The target was a STAS/SEC14 domain-containing protein from Gammaproteobacteria.

Target sequence: MKYKAAFSLNLNQQVLVVTALGVWTIADAKDYVRQLRALVQPIMAQSWAIIMDTTCWKMCPADVFALLQDNTRWCFEHNLLMAVTILPDDQLLQWQFSKATAIAKPEGFISQTAADLVTARQMVRAAGYSLSD

Starting minibinder sequence: SSSSSSSSSASSEEREENRELVEIMLDILDDTLDFIKDEDLSRREKRIIVRSVRKNAKYAIRELKENGGSDEDLQEVRDAYADFLDEVDELDEQ

All structures and binding effects were predicted from computer-generated interfaces, and none was measured.

## Mutant 1: E39D

The binder was altered by E39D in a loop, where its glutamate had formed a salt bridge with target K99. Its predicted grip on the target was thereby loosened, and the starting design was kept. The mutant could not be placed reliably on the target. Aspartate keeps the charge but is one methylene shorter, so it may have lacked the necessary reach.

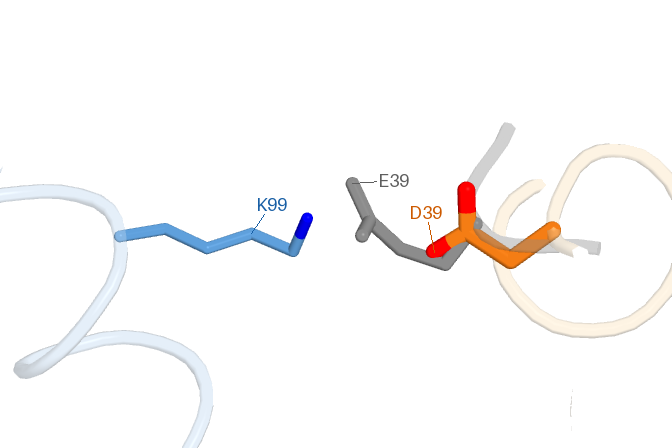
E39D beside target K99, with the old side chain in gray, the new one in orange and the target residue in blue. Dashes in these pictures mark polar contacts in a single prediction; the text counts only contacts that most of the models share.

## Mutant 2: E20F

In binder helix 2, E20F replaced a glutamate that rested against target T25. Swapping in phenylalanine left a far weaker predicted binder than the starting design. No dependable binding geometry emerged, but a rigid, nonpolar ring may have been a poor neighbor for the small, polar threonine.

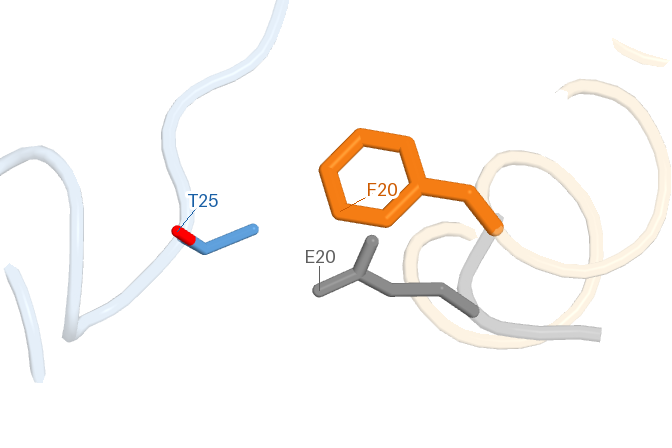
E20F next to target T25.

## Mutant 3: E20S, T32I, F35Y, N67E

E20S shortened the binder side chain beside target T25, T32I changed a contact with target L92, and F35Y added a hydroxyl to the ring lying against target L92 and W95. N67E replaced a hydrogen-bond partner of target K2. When the binder took on all four, its expected engagement was severely impaired relative to the start. The modelled complex was too uncertain to reveal new contacts, and no single substitution could be blamed.

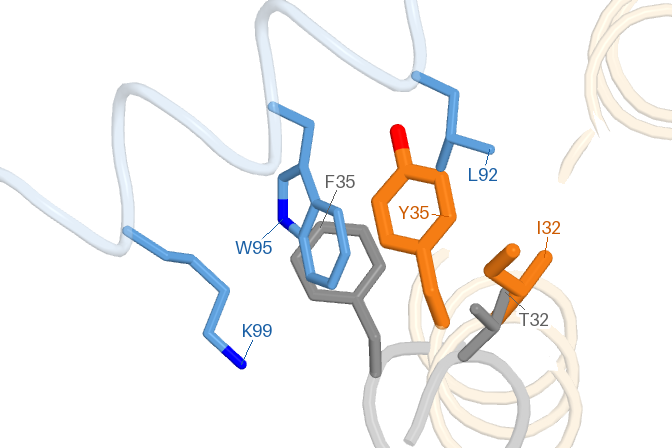
F35Y and T32I with target L92, W95 and K99.

## Mutant 4: F35L, E39K, E45N

F35L removed the binder's ring from target L92 and W95, E39K reversed the charge facing target K99, and E45N shortened another neighbor of W95. Here the substitutions sharply lowered predicted binding compared with the start. The binder's position was unresolved, though repulsion between the lysines and poorer coverage of the tryptophan were both plausible causes.

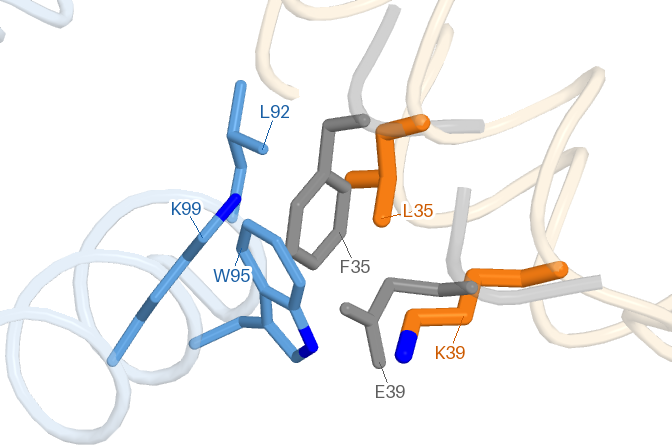
F35L and E39K with target L92, W95 and K99.

## Mutant 5: F35L, E39K, S52E

F35L and E39K again changed the binder residues facing target L92, W95 and K99. They were joined by S52E in helix 3, where the serine had hydrogen-bonded to target D90. Computed engagement of the target by this mutant waned greatly, leaving the start as the best design so far. No trustworthy contacts could be read, but a glutamate beside D90 might have added acidic repulsion to any harm from the other two substitutions.

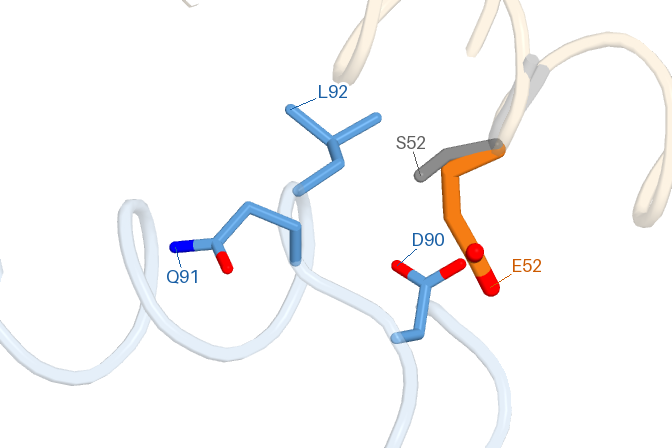
S52E laid onto the earlier design's pose, near target D90, Q91 and L92.

## Mutant 6: I24H, I28E, S52N

I24H and I28E put polar groups on binder helix 2, where I24 had touched target V23 and T25, and I28 had lain against target M59, C60 and P61. S52N changed the partner of target D90. As a variant of the best design so far, this mutant was predicted to be a much weaker binder. Its placement was uncertain. Burying a carboxylate against a largely nonpolar loop is costly and may have contributed, although I28E was not tested alone.

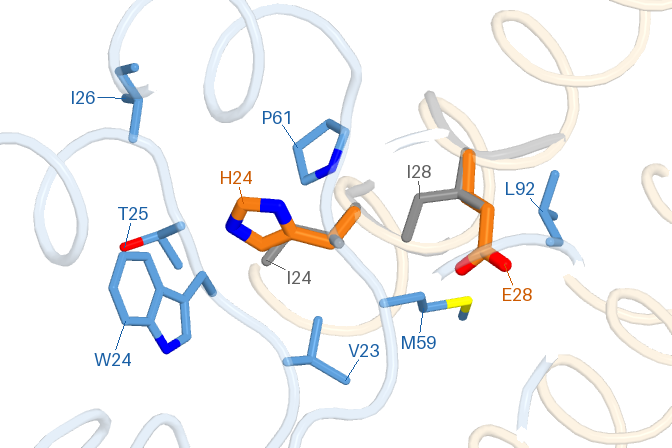
I24H and I28E laid onto the earlier design's pose, near target V23, T25, M59 and P61.

## Mutant 7: I28V, Y59K, N67S

The binder was altered by I28V, Y59K and N67S. Its I28 had contacted target M59, C60 and P61, its Y59 had leaned on target V23 and K58, and its N67 had hydrogen-bonded to target K2. Its modelled grip was thereby greatly loosened, so the starting design stayed. Without a reliable structure the cause remained open, and the loss of the tyrosine's broad surface was only one candidate.

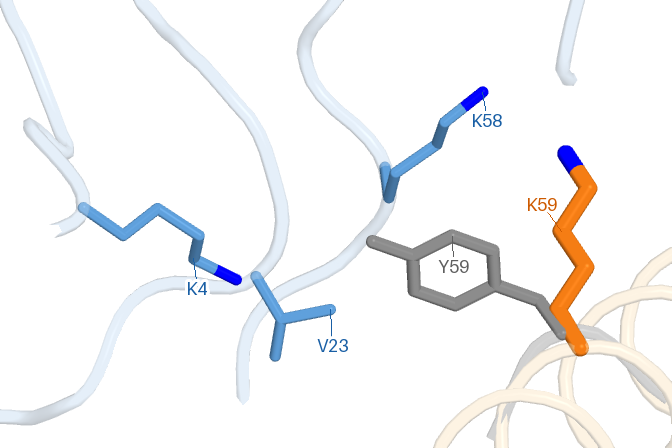
Y59K laid onto the earlier design's pose, near target K4, V23 and K58.

## Mutant 8: N56K

N56K placed a longer, positively charged side chain on binder helix 3, where the asparagine had touched target M59. Swapping in lysine left a far stronger predicted binder, which became the best design so far.

Binder K56 kept the M59 contact, reached target L92, hydrogen-bonded to the backbone of target K58 and formed a salt bridge with target D90. Elsewhere, binder E63 met target M1, while binder S52 lost its hydrogen bond to D90. Lysine probably suited this mixed site because its hydrocarbon stem could lie along nonpolar residues while its charged tip reached oxygen atoms.

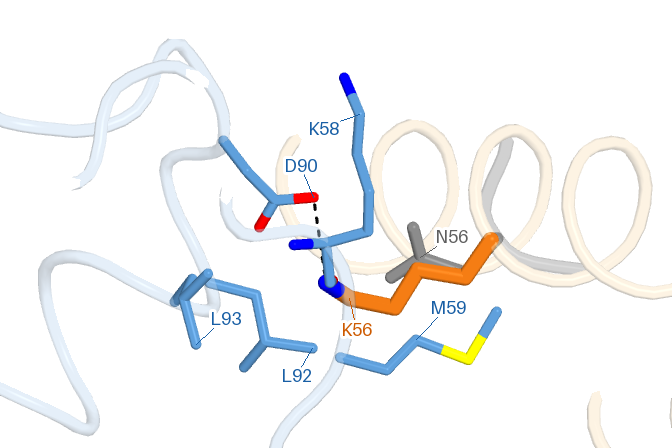
N56K among target K58, M59, D90, L92 and L93.

## Mutant 9: S11K, E13Q, F35K, K56F

S11K and E13Q changed binder residues with no persistent target contact. F35K put a charge where the ring had met target L92 and W95, and K56F replaced the lysine that engaged target K58, M59, D90 and L92. When the binder took on this set, its predicted engagement was badly impaired relative to the N56K design. No clear arrangement emerged. Phenylalanine cannot make lysine's polar bonds, and lysine covers a nonpolar patch less well than a ring, so either exchange could have been costly.

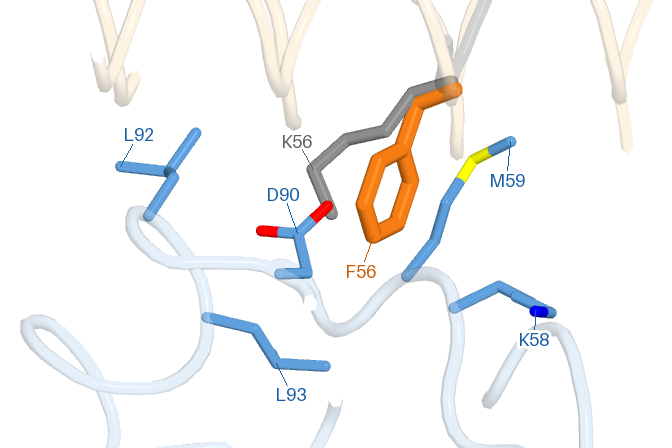
K56F laid onto the earlier design's pose, among target K58, M59, D90 and L92.

## Mutant 10: I24V, I48Y, I49F

I24V trimmed a binder residue that by then touched target V23, T25 and P61. On helix 3, I48Y replaced a contact with target Q91 and W95, and I49F replaced one with target L92 and W95. Here the substitutions raised predicted binding, and all three were carried forward.

Binder V24 met target V23, M59 and P61. Binder Y48 touched only target Q91, while F49 spread across target Q91, L92 and W95. Binder L21 also reached target M59, binder F35 reached target Q96, and binder E39 took over from E45 against target W95. A smaller residue at 24 and a broader one at 49 may have seated the helices better, though their effects were not separated.

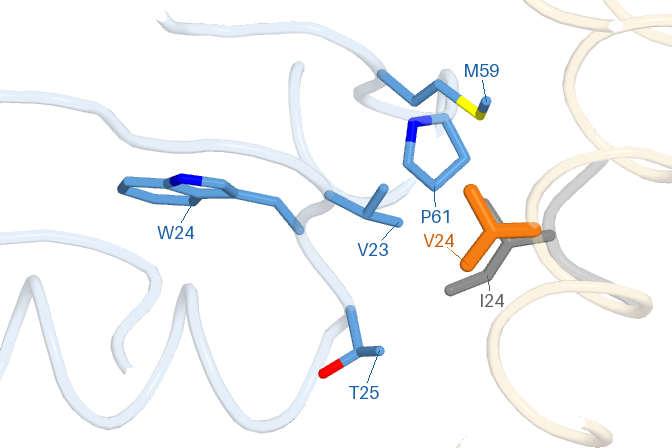
I24V with target V23, W24, T25, M59 and P61.

## Mutant 11: V24I, I28L, Y48L

V24I restored the larger binder side chain beside target V23, M59 and P61. I28L moved the branch point of the residue touching target C60 and P61, and Y48L removed the ring beside target Q91. Modelled engagement of the target by this mutant waned, and it was set aside.

Binder I24 added target T25 and C60, binder L28 switched to target M59 and L92, and binder L48 kept target Q91. However, binder D31 lost its contact and backbone hydrogen bond with target A62, and binder L21 left target M59. The reshaped face of helix 2 may have gained local contacts at the expense of its neighbors.

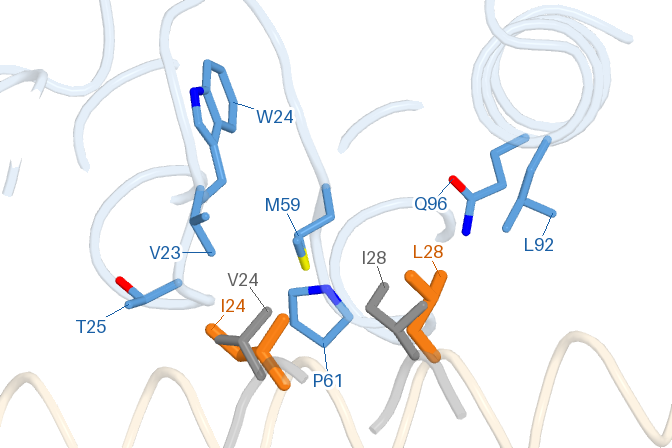
V24I and I28L with target V23, T25, M59, P61 and L92.

## Mutant 12: I28V, Y48L, K55R, E72S

I28V shortened the binder residue against target C60 and P61, and Y48L again changed the neighbor of target Q91. K55R replaced a lysine that only grazed target D89, while E72S changed a helix 4 residue with no lasting target contact. As a variant of the best design so far, this mutant was a stronger predicted binder, and all four substitutions were kept.

Binder R55 formed a salt bridge with target D89, binder V28 settled on target M59, and binder L48 stayed on target Q91. Binder S72 still made no regular contact. Binder V24, D27 and L41 gained target C60, P61 and W95, respectively, although binder L21 left M59. Arginine's longer reach toward the acidic loop was a plausible contributor. I28V and Y48L had each appeared in a less favored mutant, a reminder that a combination's result cannot be assigned to every member.

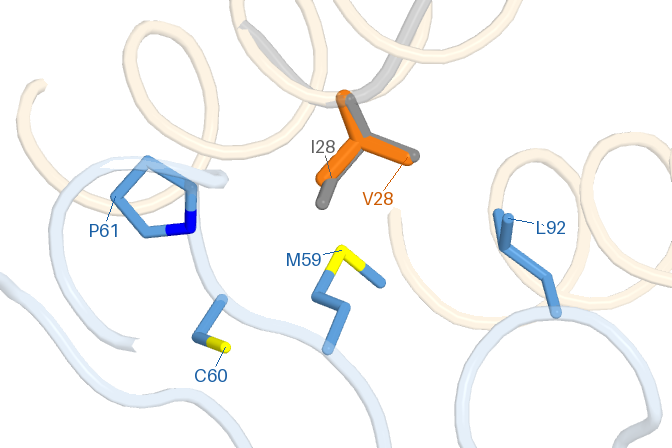
I28V with target M59, C60, P61 and L92.

## Mutant 13: T32M

The binder was altered by T32M in helix 2, where the threonine had sat against target L92. Its computed grip was thereby loosened, and threonine was retained. Binder M32 still touched only L92. Binder Y59 gained target V23, but binder D27, F35 and L41 lost target P61, Q96 and W95, respectively. The longer side chain may have nudged the surfaces apart without finding a new partner of its own.

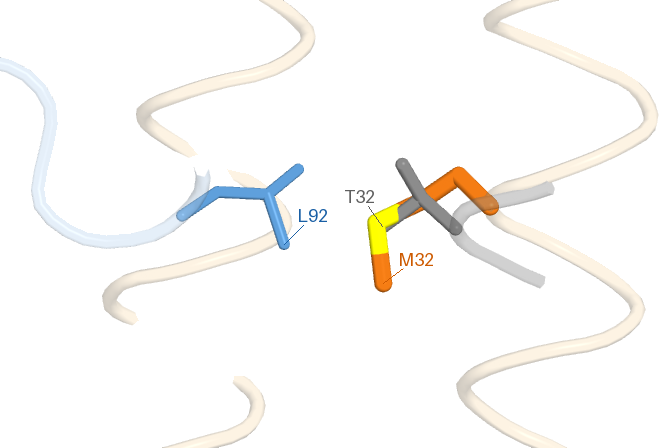
T32M beside target L92.

## Mutant 14: V24Y, T32V, E63M

V24Y enlarged a binder residue nestled among target V23, T25, M59, C60 and P61. T32V removed a hydroxyl beside target L92, and E63M replaced a glutamate that touched target M1 and hydrogen-bonded to the backbone of target K2. Swapping in these residues left a far weaker predicted binder than the best design so far.

The binder shifted on the target. Its Y24 kept only target M59, C60 and P61, its V32 moved to target W95, and its M63 met target Y3 and V23 without the backbone bond. Binder L21 and D27 also lost contacts. Tyrosine may have been too large for the valine's niche, though the other substitutions could have shared responsibility.

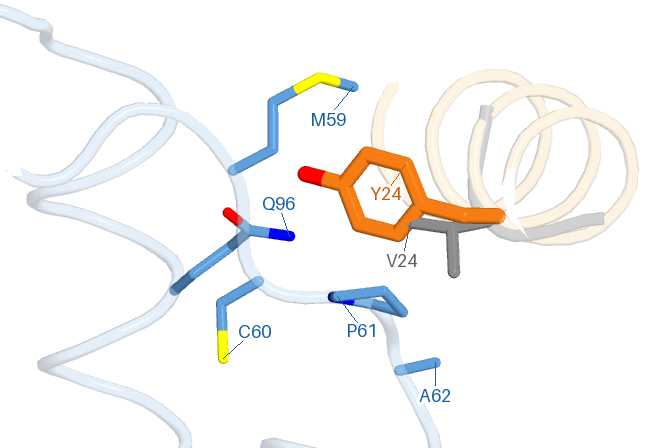
V24Y near target M59, C60, P61 and A62, with the old binder laid onto the new pose.

## Mutant 15: E16A, F49I, K56R

E16A changed a binder residue with no stable target contact, F49I removed the ring from target Q91, L92 and W95, and K56R replaced the lysine engaging target K58, M59 and D90. When the binder took on these substitutions, its expected engagement was impaired, and none was kept.

Binder R56 preserved the lysine's interactions, touched target L92 and hydrogen-bonded to target Q96. Binder I49 lost target Q91, and other contacts were both gained and lost. Losing the ring may have mattered, but the contacts did not clearly explain the result.

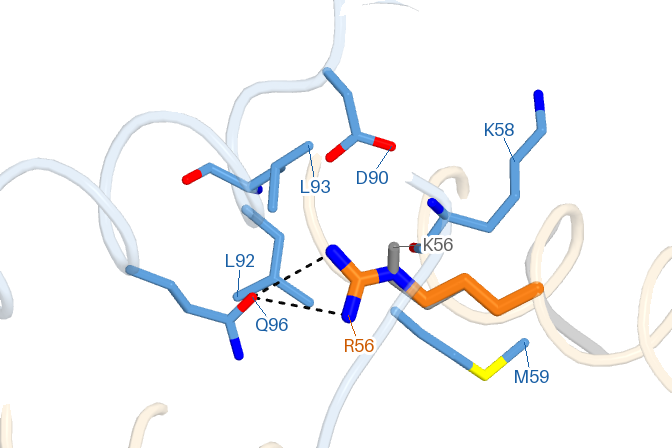
K56R among target K58, M59, D90, L92 and Q96.

## Mutant 16: N18H

N18H replaced an asparagine on binder helix 2 that only brushed target M1. Here the substitution kept predicted binding about steady, and it was not adopted. Binder H18 made fuller contact with M1, but that contact at the end of the target chain apparently added little.

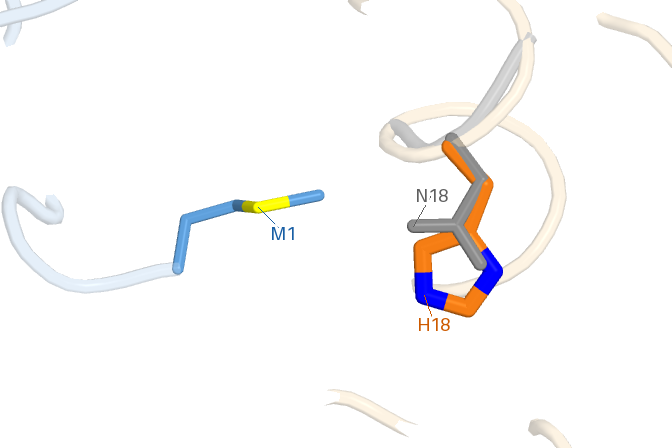
N18H beside target M1.

## The final design

Mutant 12 was the best design overall and was predicted to bind far better than the start, with a confidently modelled interface. It carried I24V, I28V, I48L, I49F, K55R, N56K and E72S.

Final sequence: SSSSSSSSSASSEEREENRELVEVMLDVLDDTLDFIKDEDLSRREKRLFVRSVRRKAKYAIRELKENGGSDSDLQEVRDAYADFLDEVDELDEQ

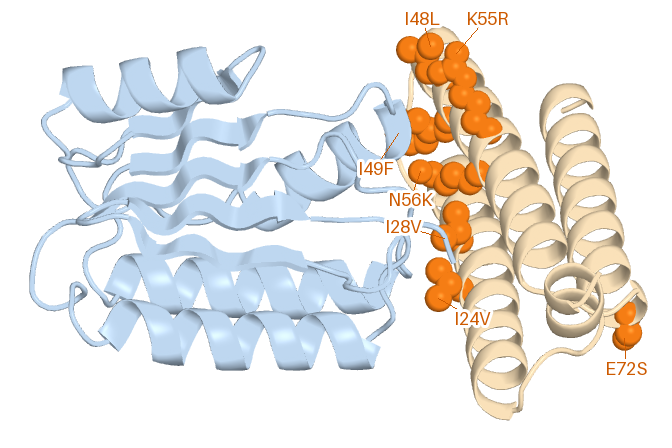
The whole final complex, with the target in pale blue, the binder in pale orange and side chains that differ from the start as orange spheres.

## What the predictions favored

The clearest preference was for lysine at binder position 56, linking target D90 to the backbone of target K58 while lying against target M59. It was the only substitution that improved predicted binding on its own. Binder R55 and S52 completed the polar contacts with target D89 and D90.

The favored design placed compact valines at binder positions 24 and 28 against the target's M59 to P61 loop, with binder D31 bonding to the backbone of target A62. Phenylalanines at 35 and 49 covered target L92 and W95, and threonine was preferred to methionine at 32. Around this core, the design kept glutamates at 20, 39 and 63, tyrosine at 59 and asparagine at 67.

Single substitutions argued against phenylalanine at binder position 20, methionine at 32 and aspartate at 39. Combined mutants suggested, less firmly, avoiding rings at 24, acidic residues at 28 or 52, a positive charge at 39, phenylalanine at 56, and loss of the aromatic side chains at 35, 49 or 59.